# Substitutions in a nanobody designed against an OB domain protein

The target is an OB domain-containing protein from an unclassified member of the Acidobacteriota, and the sequence used may be just one domain of it. Its site lies mostly on beta strands, with a few loop residues, and mixes hydrophobic side chains with polar and charged ones.

Target sequence: MADDPIRGTRALAFLLMVTGILASASCYRLTATSIGSIVKDASRYNGETVTVWGTVKERIDLPQLKCYVLDDGTGTIAVSTTGPLPTVGEKVHTRGRVEQAFAIGSRKIVGVIEPPRPKPTPMRRPPHGAIPPN

Starting nanobody: EVQLQASGGGLVQAGGSLRLSCAASRSSTGIFVSGWYRQAPGKQRELVASISGNGDTDYPDSVKGRFAISRDNAENTVYLQMNSLKPEDTAVYYCNTSIVFGRSFWGQGTQVTVSS

Numbering runs sequentially along each chain and follows no antibody scheme. Every structure here, and every gain, loss or tie in binding, is estimated by computation, not measured. Each step makes substitutions in the incumbent, the best design so far, and is compared with it. All substitutions are in the binder, whose variable loops are called CDR1, CDR2 and CDR3.

Step 1. With p.Ser50Arg/p.Phe105Lys, predicted binding is greatly reduced, and the starting design remains the incumbent. Binder Ser50, in CDR2, hydrogen-bonds to target Arg107, while binder Phe105, in CDR3, has no stable partner. The variant cannot be placed reliably on the target. A long, positive arginine facing another arginine is a plausible cause, although the lysine may contribute.

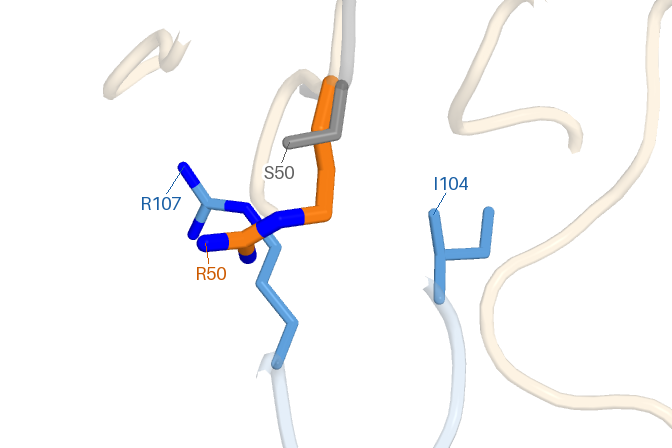
The p.Ser50Arg variant is laid onto the earlier pose near target Ile104 and Arg107, with the old side chain gray, the new one orange and target residues blue. In every panel, a dashed line is a polar contact in that particular model; the text goes by what most predictions agree on, which may be fewer bonds.

Step 2. The p.Val33Pro/p.Gly35Leu variant is far less likely to bind, by the model, and is dropped. In CDR1, Val33 rests against target Ala103, Ile104 and Ile109, and Gly35 just grazes target Ile104. No dependable complex emerges. Proline may distort the backbone, and leucine may need more room than glycine leaves.

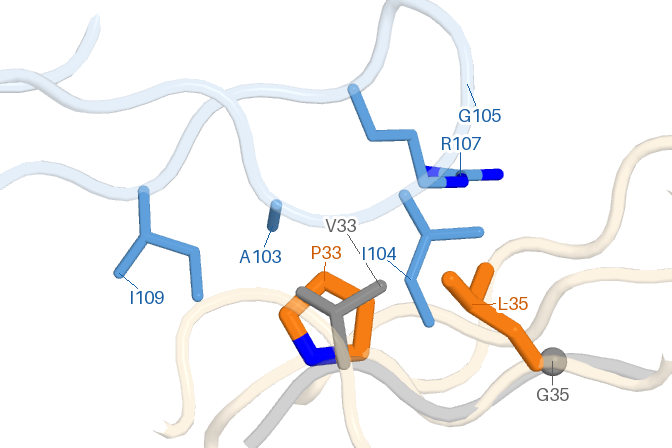
The p.Val33Pro/p.Gly35Leu variant is laid onto the earlier pose beside target Ala103, Ile104 and Ile109.

Step 3. For p.Val33Asp/p.Phe105Tyr, predicted binding is reduced, so the incumbent stays. The variant's position on the target is again uncertain. Since binder Phe105 has no steady contact to lose, suspicion falls on the aspartate, which would bring a charge into the hydrophobic patch that binder Val33 covers.

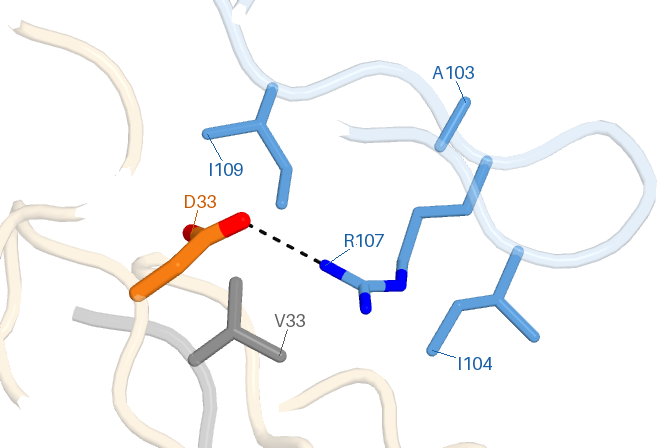
The p.Val33Asp substitution is shown with target Ala103, Ile104, Arg107 and Ile109.

Step 4. Combining p.Val33Arg/p.Ser98Asn/p.Phe101Pro greatly reduces predicted binding, and the variant is discarded. Besides Val33, this replaces CDR3 Ser98, which hydrogen-bonds to the backbone of target Ala103, and CDR3 Phe101, whose ring lies against target Leu65, Ser80, Gly111, Val112 and Ile113. With no trustworthy structure, blame cannot be assigned, but stripping hydrophobic cover from separate parts of the site is probably costly.

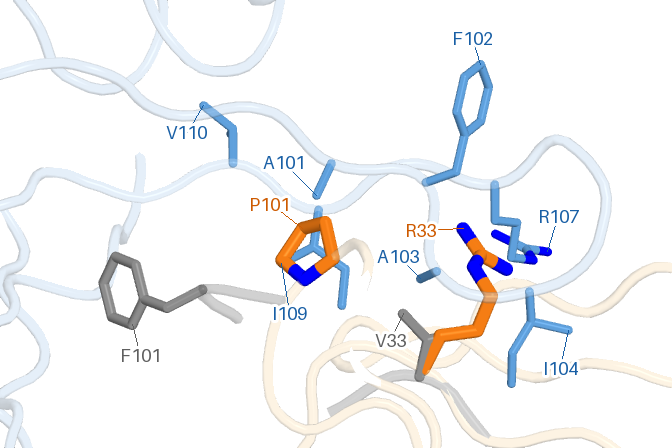
The variant containing p.Val33Arg and p.Phe101Pro is laid onto the earlier pose near target Ala101, Ala103, Ile104 and Ile109.

Step 5. After p.Phe32Tyr/p.Ser98Thr, predicted binding is essentially unchanged, and neither substitution is kept. In CDR1, Phe32 has no regular contact, whereas Tyr32 hydrogen-bonds to the backbone of target Thr76 and touches target Ile77 and Ile109. Binder Thr98 gives up serine's bond to target Ala103 and leans on target Phe102. The gains and losses may cancel.

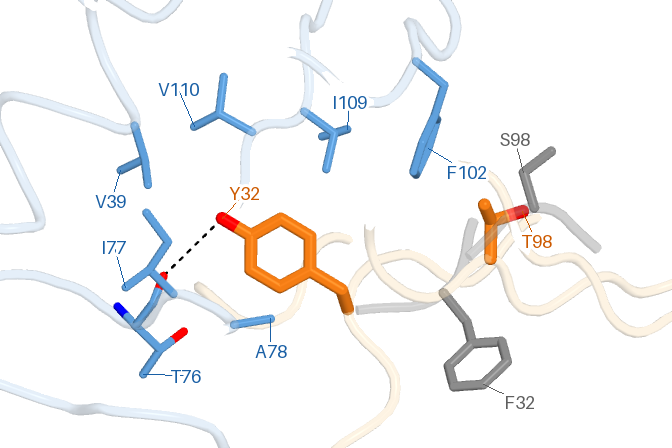
The p.Phe32Tyr/p.Ser98Thr substitutions appear with target Thr76, Ile77, Phe102 and Ile109.

Step 6. The pair p.Ser28Lys/p.Ser50Glu makes the design much less likely to bind, by the model, and is rejected. CDR1 Ser28 only brushes target Glu58, and binder Ser50 bonds to target Arg107. Both new charges look complementary, yet no convincing complex forms. Taken with step 1, this suggests that binder position 50 may lack room for a long side chain of either charge, though neither was tested alone.

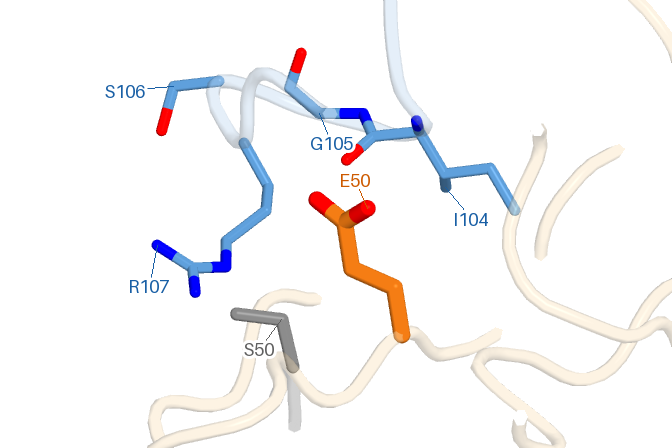
The p.Ser50Glu substitution is shown near target Ile104, Ser106 and Arg107.

Step 7. With p.Ser28Leu/p.Ser98Ala, predicted binding is improved, and this variant becomes the incumbent. Binder Leu28 has no lasting contact, and Ala98 trades the hydrogen bond to target Ala103 for contact with target Phe102. Elsewhere, binder Ile31 reaches target Cys67 and binder Phe101 reaches target Ala101, while binder Arg26 leaves target Leu62. The serine's bond is evidently dispensable, and a small nonpolar residue may suit these surroundings, but the credit belongs to the pair.

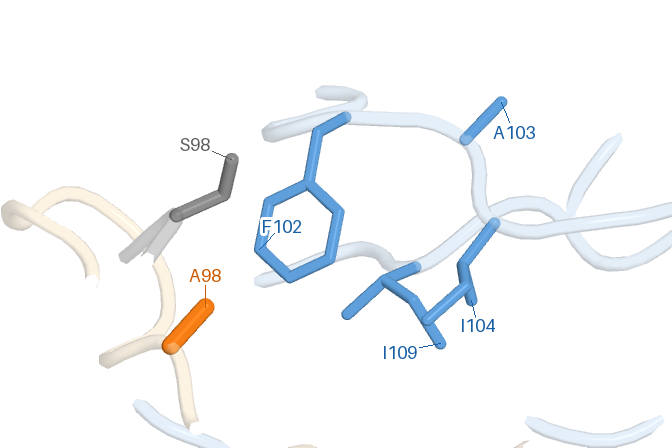
The p.Ser98Ala substitution is drawn with target Phe102, Ala103, Ile104 and Ile109.

Step 8. Adding p.Gly30Ser/p.Val100Pro/p.Arg103Leu improves predicted binding, and all three carry forward. In CDR1, Ser30 hydrogen-bonds to target Thr76, which glycine barely reached. In CDR3, Pro100 keeps valine's contacts with target Ala78 and Ile109, perhaps while stiffening the loop, and Leu103 settles against target Gln64 and Leu65, where arginine had no steady hold. Neighboring contacts also rearrange, with binder Ala98 meeting target Ala103 and binder Ile31 leaving target Cys67. Any of the three substitutions could be helping.

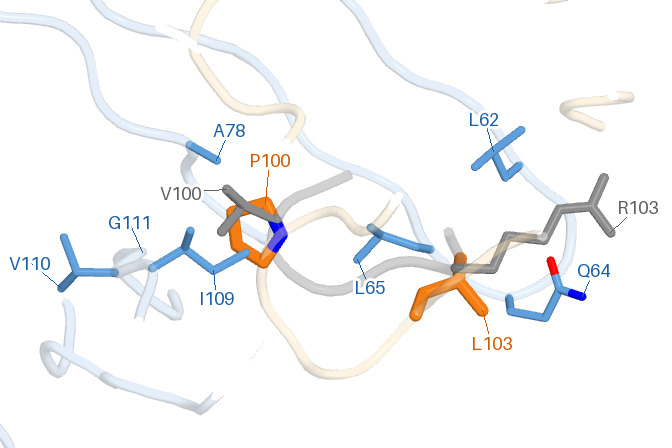
The p.Val100Pro and p.Arg103Leu substitutions are shown among target Gln64, Leu65, Ala78 and Ile109.

Step 9. The model finds p.Arg26Ile/p.Thr29Ser more likely to bind, making it the new incumbent. In CDR1, Arg26 has by now formed a salt bridge with target Glu58, and Ile26 exchanges this for hydrophobic contact with target Leu62. Binder Thr29 simply rests against that glutamate, whereas Ser29 hydrogen-bonds to it and touches target Ile60. Binder Ser30 now also bonds to the glutamate, through backbone and side chain, and binder Phe32 meets target Ile60. Neutral donors seem able to stand in for the salt bridge.

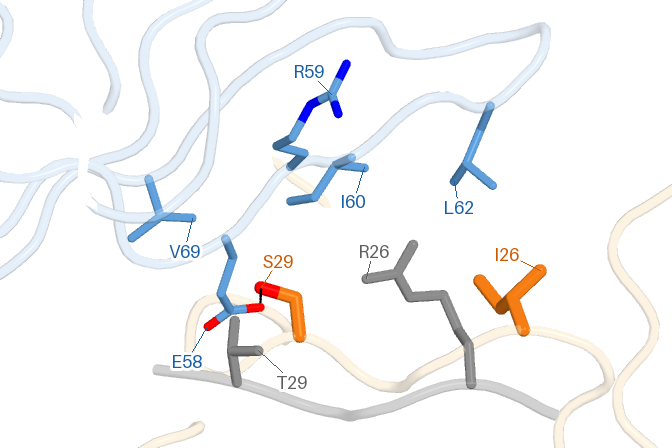
The p.Arg26Ile/p.Thr29Ser substitutions appear with target Glu58, Ile60 and Leu62.

Step 10. Predicted binding is sharply reduced by p.Phe32Leu/p.Pro100Arg, and the incumbent stands. Binder Phe32 lies against target Ile60, and binder Pro100 now sits among target Leu65, Ala78 and Ile109. The variant has no reliable placement. Arginine would put a bulky, charged group in a nonpolar hollow, and losing the aromatic ring may add to the cost.

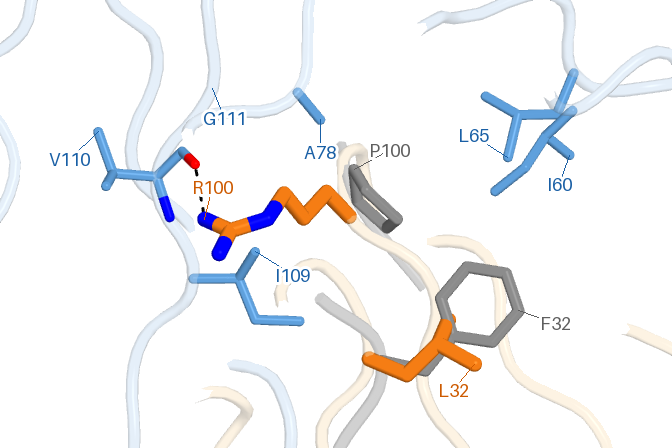
The p.Phe32Leu/p.Pro100Arg substitutions are drawn with target Ile60, Leu65, Ala78 and Ile109.

Step 11. The p.Phe32Tyr/p.Asp58Pro variant is much less likely to bind, by the model, and is set aside. Binder Tyr32 still touches target Ile60, and CDR2 Pro58, like the aspartate, only skims target Arg107. Binder Ala98 moves from target Ala103 and Ile104 to Phe102, and binder Phe101 loses target Glu99. These shifts hardly explain so large a drop. Tyrosine was tolerated in step 5, albeit in another setting, so backbone strain from proline is one possibility.

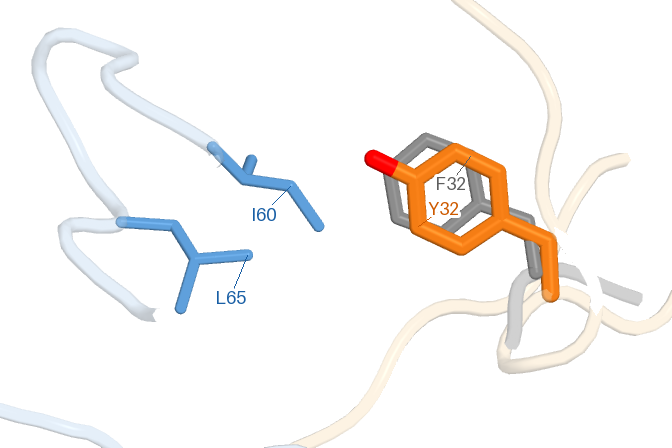
The p.Phe32Tyr substitution is shown beside target Ile60 and Leu65.

Step 12. With p.Ile31Val/p.Phe32Arg, predicted binding is heavily reduced, and both are discarded. CDR1 Ile31 spans target Ile60, Val69 and Ala78, while the shorter valine loses Ile60 and picks up target Thr76 and Ile77. Binder Arg32 keeps contact with target Ile60 and forms a salt bridge with target Glu58. However, binder Ser30 switches from that glutamate to target Thr76, and binder Ile26 loses target Leu62. The new salt bridge apparently cannot make up for the disturbance to CDR1.

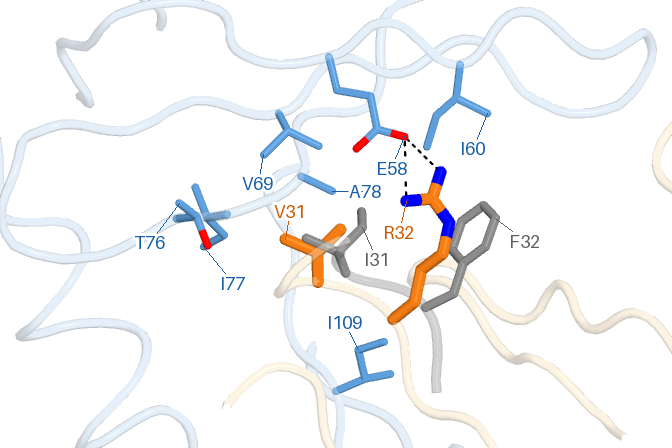
The p.Ile31Val/p.Phe32Arg substitutions appear with target Glu58, Ile60, Val69, Thr76 and Ala78.

Step 13. The model rates p.Phe32Leu/p.Asp56Val far less likely to bind, leaving the incumbent in place. Binder Leu32 loses target Ile60 and scarcely reaches target Ile109. CDR2 Val56 retains the backbone hydrogen bond to target Arg107 but lacks aspartate's complementary charge. As in step 12, binder Ile26 leaves target Leu62 and binder Ser30 leaves target Glu58, hinting that the aromatic ring helps to position CDR1.

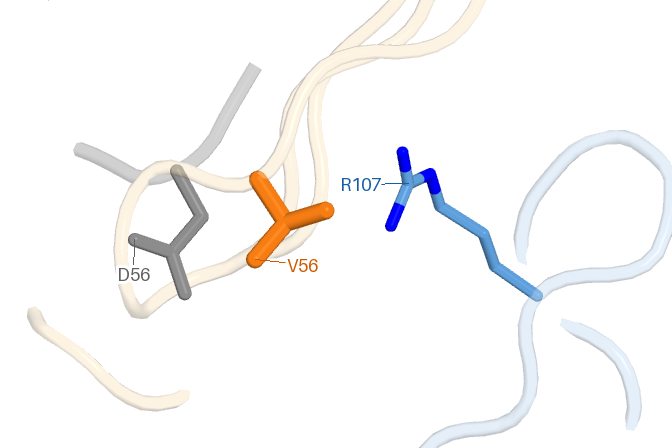
The p.Asp56Val substitution is shown next to target Arg107.

Step 14. For p.Ile26Val/p.Pro100Ile, predicted binding is strongly reduced, and the variant goes no further. Binder Val26 still meets target Leu62. Binder Ile100 keeps target Ala78 and Ile109, loses target Leu65, and gains target Gly111 as binder Phe101 loses it. Since valine and proline both served at this position, the larger isoleucine may be crowding its neighbor, though the contact changes are modest for such a loss.

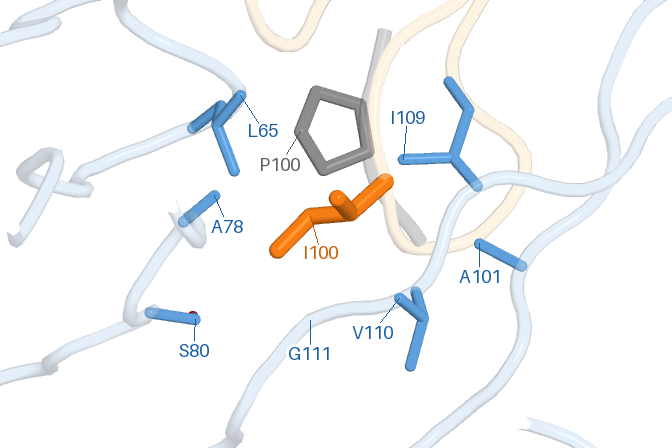
The p.Pro100Ile substitution is drawn with target Leu65, Ala78, Ile109 and Gly111.

Step 15. Introducing p.Ser29His/p.Phe101Val leaves the design far less likely to bind, by the model, so it is dropped. Binder His29 preserves serine's contacts with target Glu58 and Ile60. Binder Val101 loses target Glu99 and Val112 and gains target Cys67 and Ala78. The whole nanobody shifts, separating binder Ile31 from target Ile60, framework Tyr37 from target Ile104, and binder Ser50 from target Arg107. Valine may be too short to fill the ring's space without this movement, but histidine's bulk could also matter.

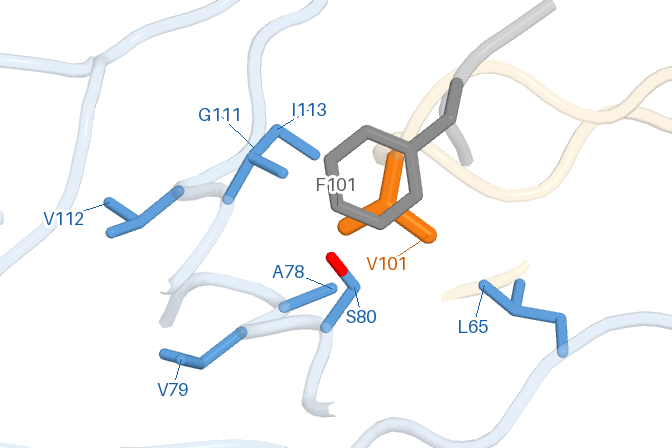
The p.Phe101Val substitution is shown among target Leu65, Ala78, Ser80, Val112 and Ile113.

Step 16. Predicted binding is about unchanged with p.Ile26Phe/p.Phe101Leu, and the incumbent is retained. Binder Phe26 makes only glancing contact with target Leu62, and binder Leu101 keeps just target Leu65 and Ile113 from the ring's former partners. The thinner contacts do not account for the tie. Leucine may be long enough to preserve the essential hydrophobic fit, or the other substitution may offset a loss.

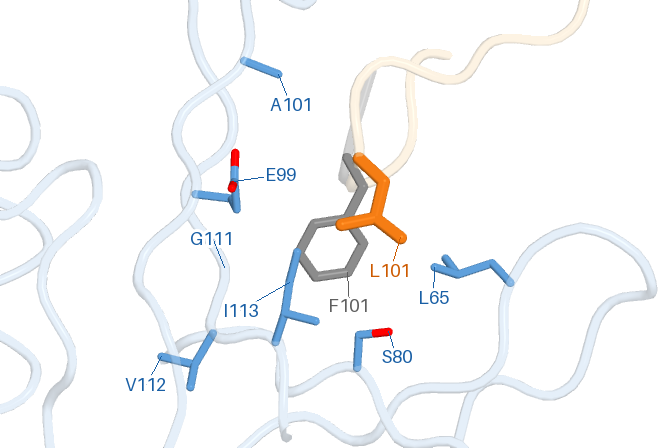
The p.Phe101Leu substitution appears with target Leu65, Ser80, Val112 and Ile113.

Step 17. With p.Ile26Phe/p.Ile99Leu, predicted binding is improved, and the variant becomes the incumbent. Binder Phe26 lies against target Leu62, and CDR3 Leu99 against target Leu65, just as the isoleucines did. Unchanged partners leave the gain unexplained, although the new shapes may fit these leucines more closely.

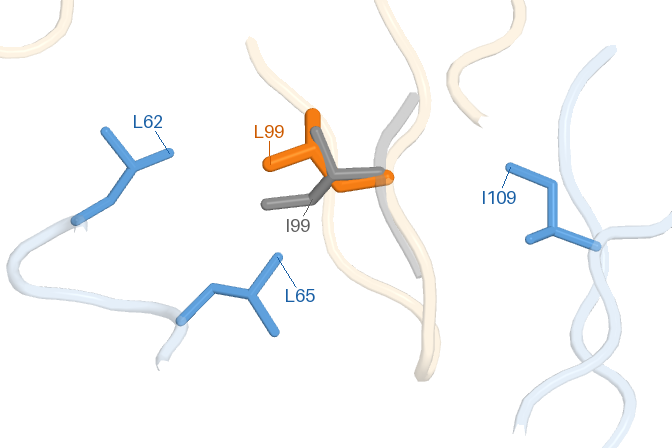
The p.Ile99Leu substitution is drawn with target Leu62, Leu65 and Ile109.

The best design overall is that of step 17, which builds on steps 7, 8 and 9. Its modelled interface is confident, and it is predicted to be far more likely to bind than the starting nanobody.

Final nanobody: EVQLQASGGGLVQAGGSLRLSCAASFSLSSIFVSGWYRQAPGKQRELVASISGNGDTDYPDSVKGRFAISRDNAENTVYLQMNSLKPEDTAVYYCNTALPFGLSFWGQGTQVTVSS

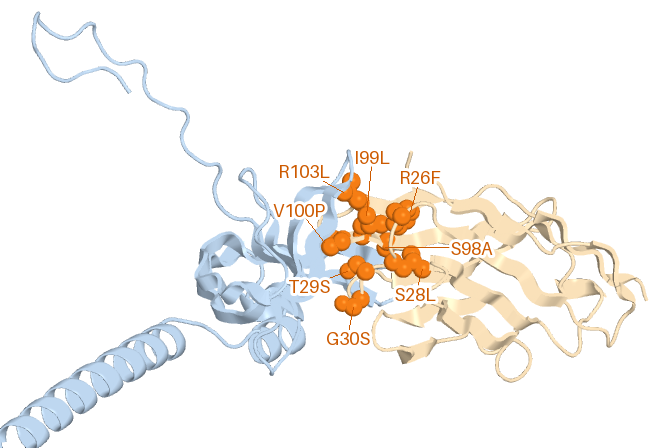
The whole final complex shows the target in pale blue, the binder in pale orange and the side chains that differ from the start as orange spheres.

The predictions favor a largely hydrophobic interface with a few well-placed polar groups. In the binder's CDR3, they favor small Ala98 against target Ala103 and Ile104, compact Pro100 against target Ala78 and Ile109, and a large nonpolar residue at 101 reaching target Leu65 and Ile113, with phenylalanine covering the most ground. Binder Leu99 and Leu103 add cover over target Leu65.

In CDR1, the favored arrangement puts Phe26 against target Leu62, Ile31 and Phe32 against target Ile60, and Val33 beside target Ile104, which framework Tyr37 and Leu47 also contact. The polar partners are small: binder Ser29 and Ser30 hydrogen-bond to target Glu58, while binder Ser50 and Asp56 engage target Arg107, the aspartate adding a salt bridge.

The predictions argue against charge or proline at binder position 33, long charged residues at 50, bulkier residues at 100, valine or proline at 101, and loss of the aromatic ring at 32. Because every substitution was tested alongside another, these preferences remain inferences about individual positions.